# Changes to an antibody Fv directed at the DnaJ J domain

The binder, an antibody Fv, covered a largely helical surface on the J domain of the chaperone DnaJ from Zymomonas mobilis subsp. mobilis. This surface was rich in acidic side chains, interspersed with basic and a few hydrophobic ones. All structures and binding effects described here were computed, and none was measured.

Target sequence: DYYSLLEVERTADDKTIKTSYRRLAMRYHPDRNPGDSDAEERFKAISEAYDCLKDPQKRAAYDRYG

Starting design: VH: QVQLQESGPGLVKPSETLSLTCTVSGGSVDDGRSYWGWIRQPPGKGLEWIGSIFFRRYTKYNPSLKSRVTISVDTSKNQFSLKMNSMTAADTAVYYCARLRLYIDKDSGRLAGLAADYWGQGTLVTVSS VL: QSALTQPPSVSGAPGQRVAISCTGSSANIGAGNYVHWYQQLPRTAPKLLIYGNSNRPSGVPDRFSGSQSGTSASLVITGLQPEDEADYFCQSRDDSQDAGVFGTGTKVTVL

Residues were numbered sequentially along each chain. At the start, heavy-chain F55 lay against target D1, Y2 and L5, while heavy-chain F54 and Y58 covered the helix carrying target E41, R42, K44 and A45. Heavy-chain R33, R57 and K60 formed salt bridges with target E7, E48 and D38, respectively. CDR-H3 rested on target R27, Y28, N33, D38 and A39. Each mutant was built on the best design so far, and changes were carried forward only where stated.

## Heavy-chain Y35R and F55E

With Y35R and F55E, the predicted interaction was undermined. Heavy-chain Y35 had hydrogen-bonded to the backbone of target D38, and F55 had covered a partly hydrophobic patch. The mutant could not be placed reliably, although a carboxylate would plausibly sit poorly against target Y2 and L5.

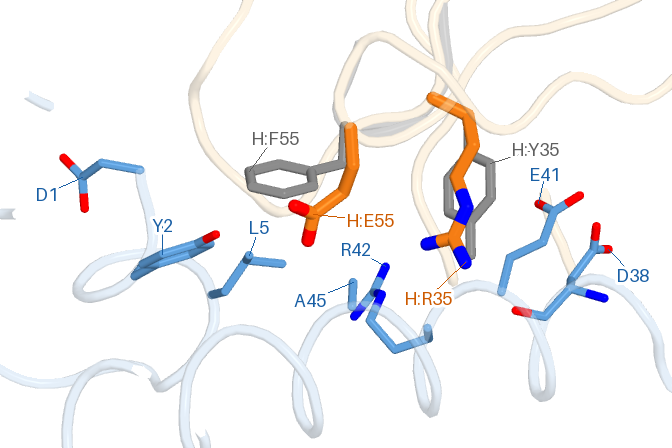
Heavy-chain F55E and Y35R are overlaid on the earlier pose near target Y2, L5, D38 and R42, with old side chains gray, new ones orange and target residues blue. These views use one predicted model apiece and draw its polar contacts as dashes; the text counts only contacts that most of the models share.

## Heavy-chain Y58R and light-chain A31L

The Y58R/A31L mutant's predicted affinity decreased. The ring of heavy-chain Y58 had lain across target E41, K44 and A45, whereas light-chain A31 had made no lasting contact. Loss of the ring was a plausible cause, but no dependable complex emerged to support this.

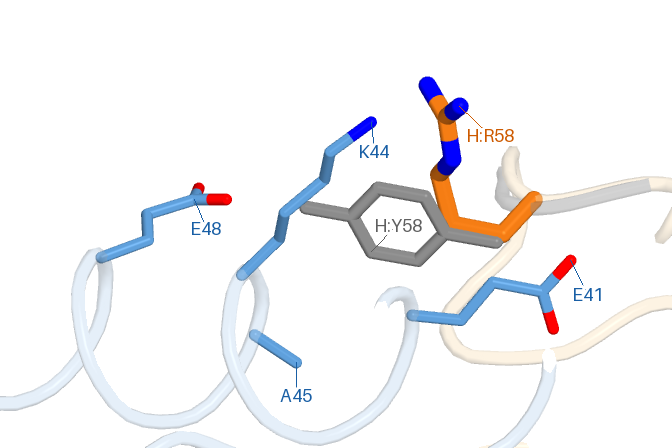
Heavy-chain Y58R is overlaid on the earlier pose beside target E41, K44, A45 and E48.

## Heavy-chain F54Y and I104T

Compared with the best design so far, the F54Y/I104T mutant was predicted to bind more weakly. Heavy-chain F54 had contacted target E41 and R42, and I104 had leaned on target R27. Both changes put hydroxyls at packing positions, but the binding geometry was too uncertain to explain the result.

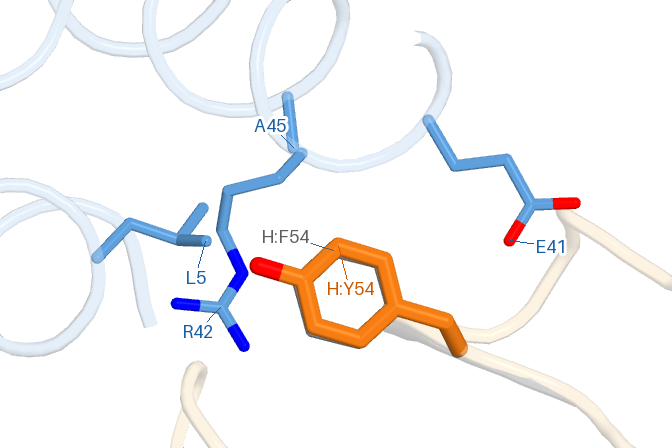
Heavy-chain F54Y is superimposed on the earlier pose near target L5, E41, R42 and A45.

## Heavy-chain R33T and light-chain D98T

Against the best design so far, R33T with D98T likely won on predicted binding. Heavy-chain T33 gave up the salt bridge to target E7 but kept its backbone hydrogen bond to target R42. Light-chain T98 only grazed target S37, to which the aspartate had hydrogen-bonded.

Elsewhere, heavy-chain D31 and Y35 gained hydrogen bonds to target S4 and R42, respectively, and heavy-chain K60 added a salt bridge to target E41. These gains may have outweighed the losses, which included the backbone pairing of heavy-chain D30 with target D1. Both changes were carried forward.

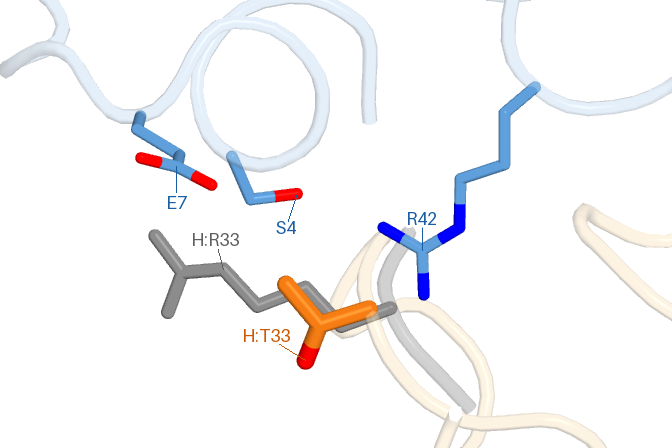
Heavy-chain R33T is shown with target S4, E7 and R42.

## Heavy-chain Y58T and L114A

Due to Y58T and L114A, the modelled interaction was weakened. Heavy-chain T58 still met target E41 but no longer K44, and A114 scarcely reached target D38. Heavy-chain Y35 switched its hydrogen bond from target R42 to D38, and light-chain R93 gained a salt bridge to target D36. The smaller side chains probably surrendered more packing than these rearrangements repaid.

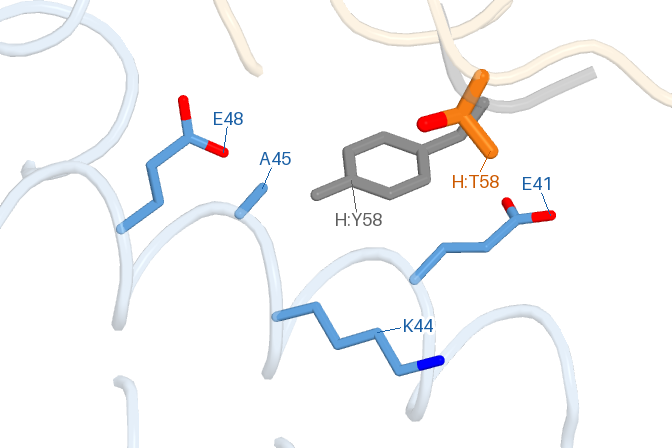
Heavy-chain Y58T is shown beside target E41, K44, A45 and E48.

## Heavy-chain F55Y and Y58N

The F55Y/Y58N mutant's computed affinity fell. Heavy-chain F55 had covered target Y2 and L5, and Y58 had covered target E41 and K44. More polar side chains may have suited these contacts less well, although no trustworthy placement was obtained.

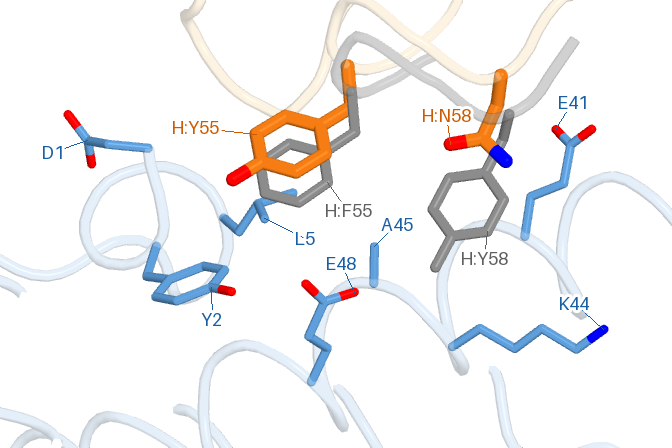
Heavy-chain F55Y and Y58N appear with target Y2, L5, E41 and K44.

## Heavy-chain D31E and G32N

Relative to the best design so far, the D31E/G32N mutant was expected to bind less tightly. Heavy-chain E31 lost the backbone hydrogen bond to target S4. Heavy-chain N32 bonded to the backbone of that serine and packed against target S4 and L5, which glycine had only brushed. This exchange of contacts did not explain the decline.

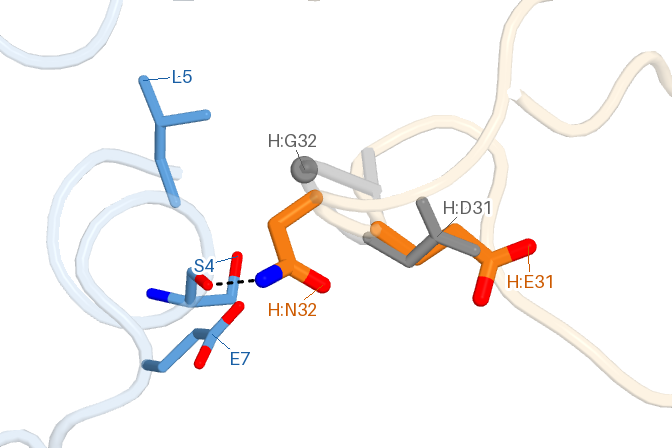
Heavy-chain G32N and D31E appear with target S4, L5 and E7.

## Heavy-chain S34D and Y58F

Against the best design so far, S34D with Y58F likely tied on predicted binding. Heavy-chain D34, like the serine, hardly touched target R42. Heavy-chain F58 preserved the packing against target E41 and K44, suggesting that the ring mattered more than its hydroxyl. Among other shifts, heavy-chain D30 regained its backbone pairing with target D1, while heavy-chain Y35 lost its bond to target R42. Neither change was kept.

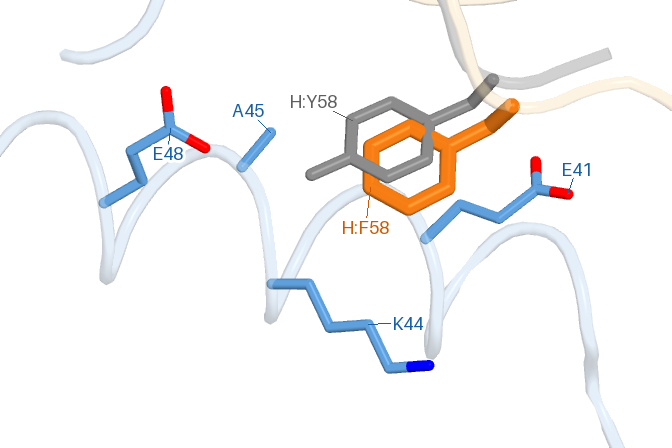
Heavy-chain Y58F is shown beside target E41, K44, A45 and E48.

## Light-chain D95S and T98S

Due to D95S and T98S, the predicted interaction was reinforced. Before and after, light-chain position 95 had no persistent contact and position 98 only skimmed target S37. However, light-chain R93 gained a salt bridge to target D36, heavy-chain D30 recovered its backbone pairing with target D1, and the bond to target S4 passed from heavy-chain D31 to G32. The benefit thus seemed indirect, perhaps from removing a negative charge near an acidic surface. Both changes were carried forward.

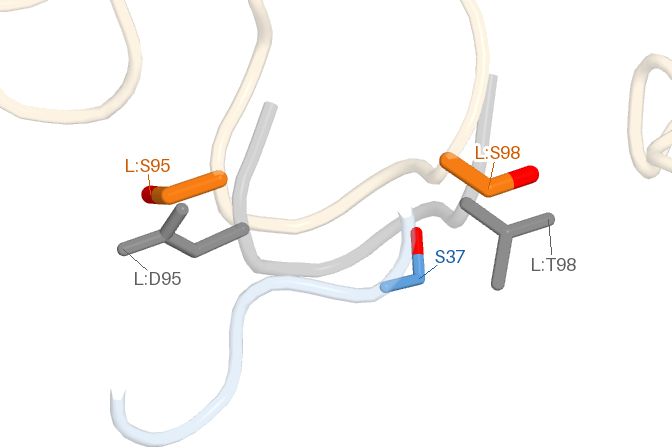
Light-chain T98S and D95S are shown with target S37.

## Heavy-chain D30L and F55L

Compared with the best design so far, the D30L/F55L mutant was predicted to bind far more tightly. Heavy-chain L30 kept only the backbone pairing with target D1, losing the aspartate's additional hydrogen bond and packing. Heavy-chain L55 rested on target L5 alone, where phenylalanine had also reached Y2 and A45. Heavy-chain L111 regained contact with target N33, while heavy-chain F54 and Y58 each shed some packing.

Removing a carboxylate beside target D1 may have eased repulsion, but the contacts did not account for so large a gain. Both changes were carried forward.

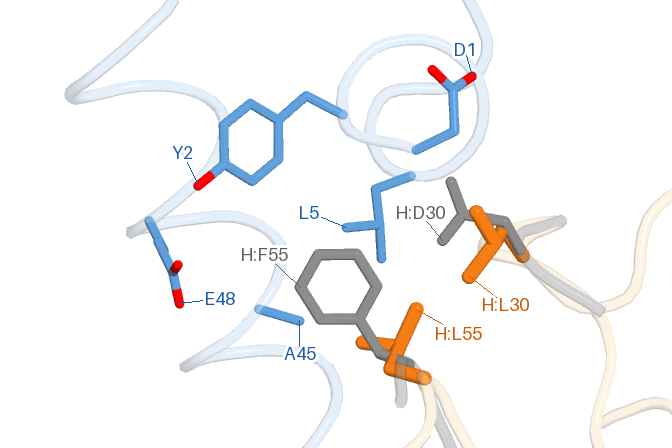
Heavy-chain F55L and D30L appear with target D1, Y2, L5 and A45.

## Heavy-chain Y35S and K60S

Against the best design so far, Y35S with K60S likely lost on predicted binding, by a wide margin. Heavy-chain S35 retained the hydrogen bond to target R42. Heavy-chain S60, however, lost the lysine's bond to target S37 and its salt bridges to D38 and E41. The bridges from light-chain R93 to target D36 and D38 also disappeared. Reduced charge pairing was a probable cause, although removal of the tyrosine ring could have contributed.

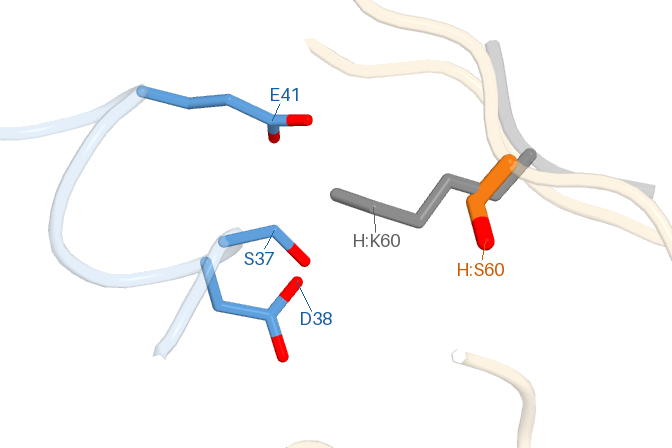
Heavy-chain K60S is shown with target S37, D38 and E41.

## Heavy-chain Y35F and F54Y

With Y35F and F54Y, the modelled interaction was severely undermined. Heavy-chain F35, lacking a hydroxyl, lost the bond to target R42 and settled against D38. Heavy-chain Y54 kept its packing on target R42, added a hydrogen bond to it and reached E41. Light-chain R93 again lost both salt bridges, which the new contacts apparently could not offset.

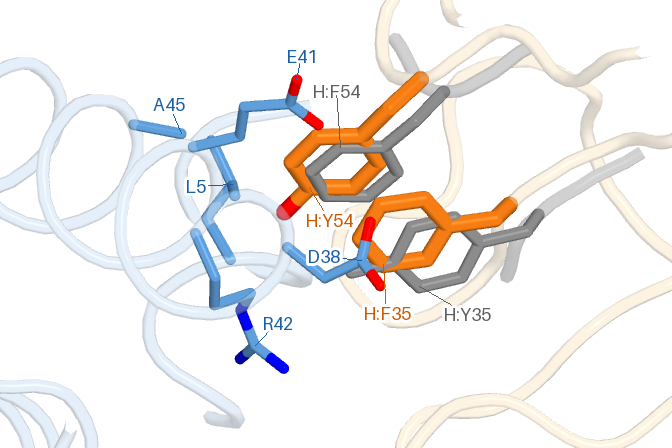
Heavy-chain F54Y and Y35F appear with target D38, E41 and R42.

## Heavy-chain T33D and L102E

The T33D/L102E mutant's predicted affinity decreased sharply. Heavy-chain T33 had lightly touched target S4, E7 and R42, and L102 had packed against target D38 and R42. No reliable complex was found, but new carboxylates near target E7 and D38 would plausibly be repelled.

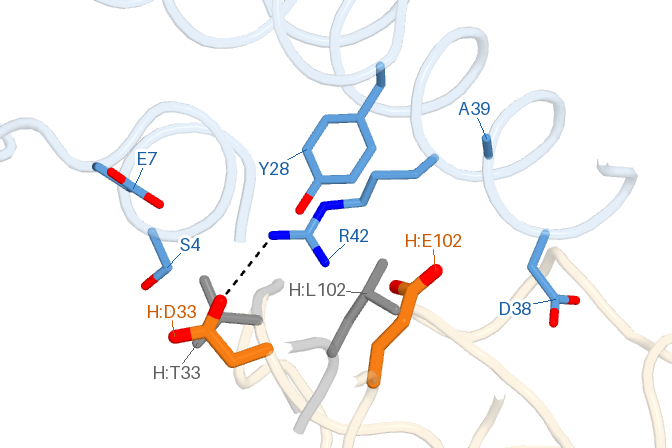
Heavy-chain L102E and T33D appear with target E7, Y28, D38 and R42.

## Heavy-chain F54L and Y58F

Relative to the best design so far, the F54L/Y58F mutant was expected to bind far more weakly. Heavy-chain L54 retained little of the ring's contact with target R42, while F58 kept target E41 and added K44. Because Y58F had been tolerated earlier, F54L was the likelier cause, although the backgrounds differed and neither change was tested alone.

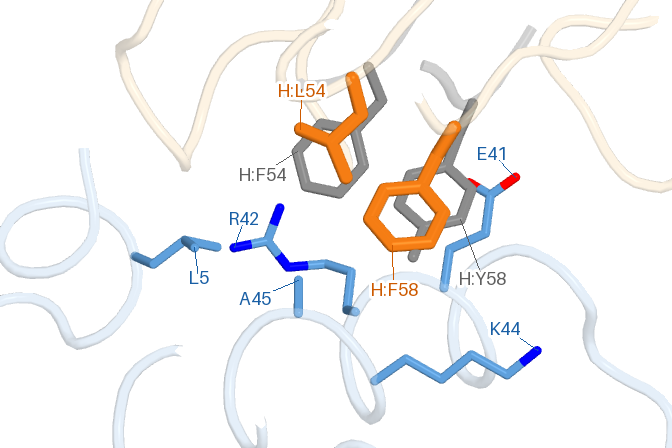
Heavy-chain Y58F and F54L appear with target E41, R42 and K44.

## Heavy-chain Y35F and L111W

Against the best design so far, Y35F with L111W likely lost heavily on predicted binding. Heavy-chain Y35 had bonded to target R42, and L111 had fitted against target Y28, N33 and A39. The missing hydroxyl or the bulk of tryptophan could have been responsible, but the mutant's position on the target remained unresolved.

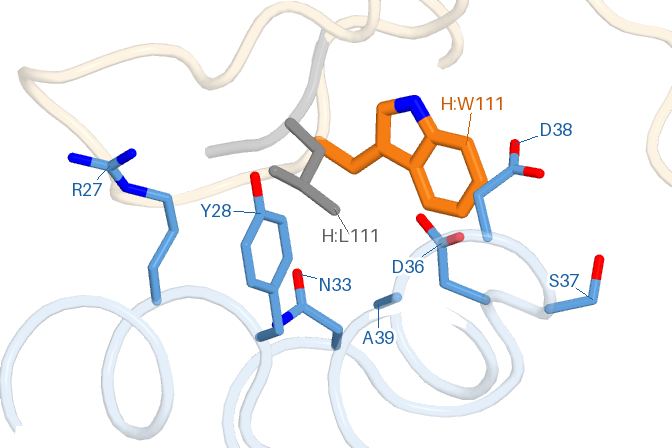
Heavy-chain L111W is overlaid on the earlier pose near target Y28, N33 and A39.

## Final design and the target's preferences

The best design overall carried heavy-chain D30L, R33T and F55L with light-chain D95S and D98S. It was predicted to bind far better than the starting design, and its interface was modelled with confidence.

Final design: VH: QVQLQESGPGLVKPSETLSLTCTVSGGSVLDGTSYWGWIRQPPGKGLEWIGSIFLRRYTKYNPSLKSRVTISVDTSKNQFSLKMNSMTAADTAVYYCARLRLYIDKDSGRLAGLAADYWGQGTLVTVSS VL: QSALTQPPSVSGAPGQRVAISCTGSSANIGAGNYVHWYQQLPRTAPKLLIYGNSNRPSGVPDRFSGSQSGTSASLVITGLQPEDEADYFCQSRDSSQSAGVFGTGTKVTVL

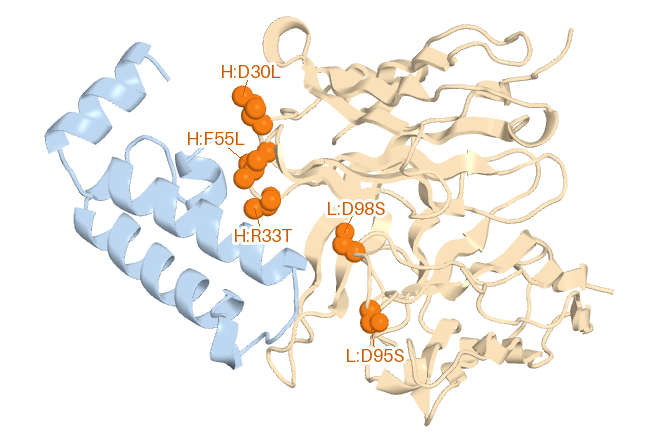
The whole final complex is shown with the target pale blue, the binder pale orange and side chains that differ from the start as orange spheres.

The predictions favored positive charges facing the target's acids: heavy-chain K60 at target D38 and E41, heavy-chain R57 at target E48, and light-chain R93 at target D36 and D38. Along the helix, they favored heavy-chain Y35 and F54 at target R42, and an aromatic ring at heavy-chain position 58 over target E41. Aliphatic heavy-chain L102, I104, L111 and L114 supplied the neighbouring packing. At the target's N-terminus, the favored arrangement combined backbone hydrogen bonds from heavy-chain L30 and G32 with heavy-chain L55 against target L5.

The predictions argued against adding carboxylates at packing positions, removing the lysine at heavy-chain position 60, and replacing heavy-chain Y35 or F54 even conservatively. Polar residues at heavy-chain position 55, non-aromatic ones at 58, tryptophan at 111 and alanine at 114 also accompanied weaker predicted binding. Because changes always came in pairs, and heavy-chain R57 and light-chain R93 were never varied, these preferences for individual positions remained inferences.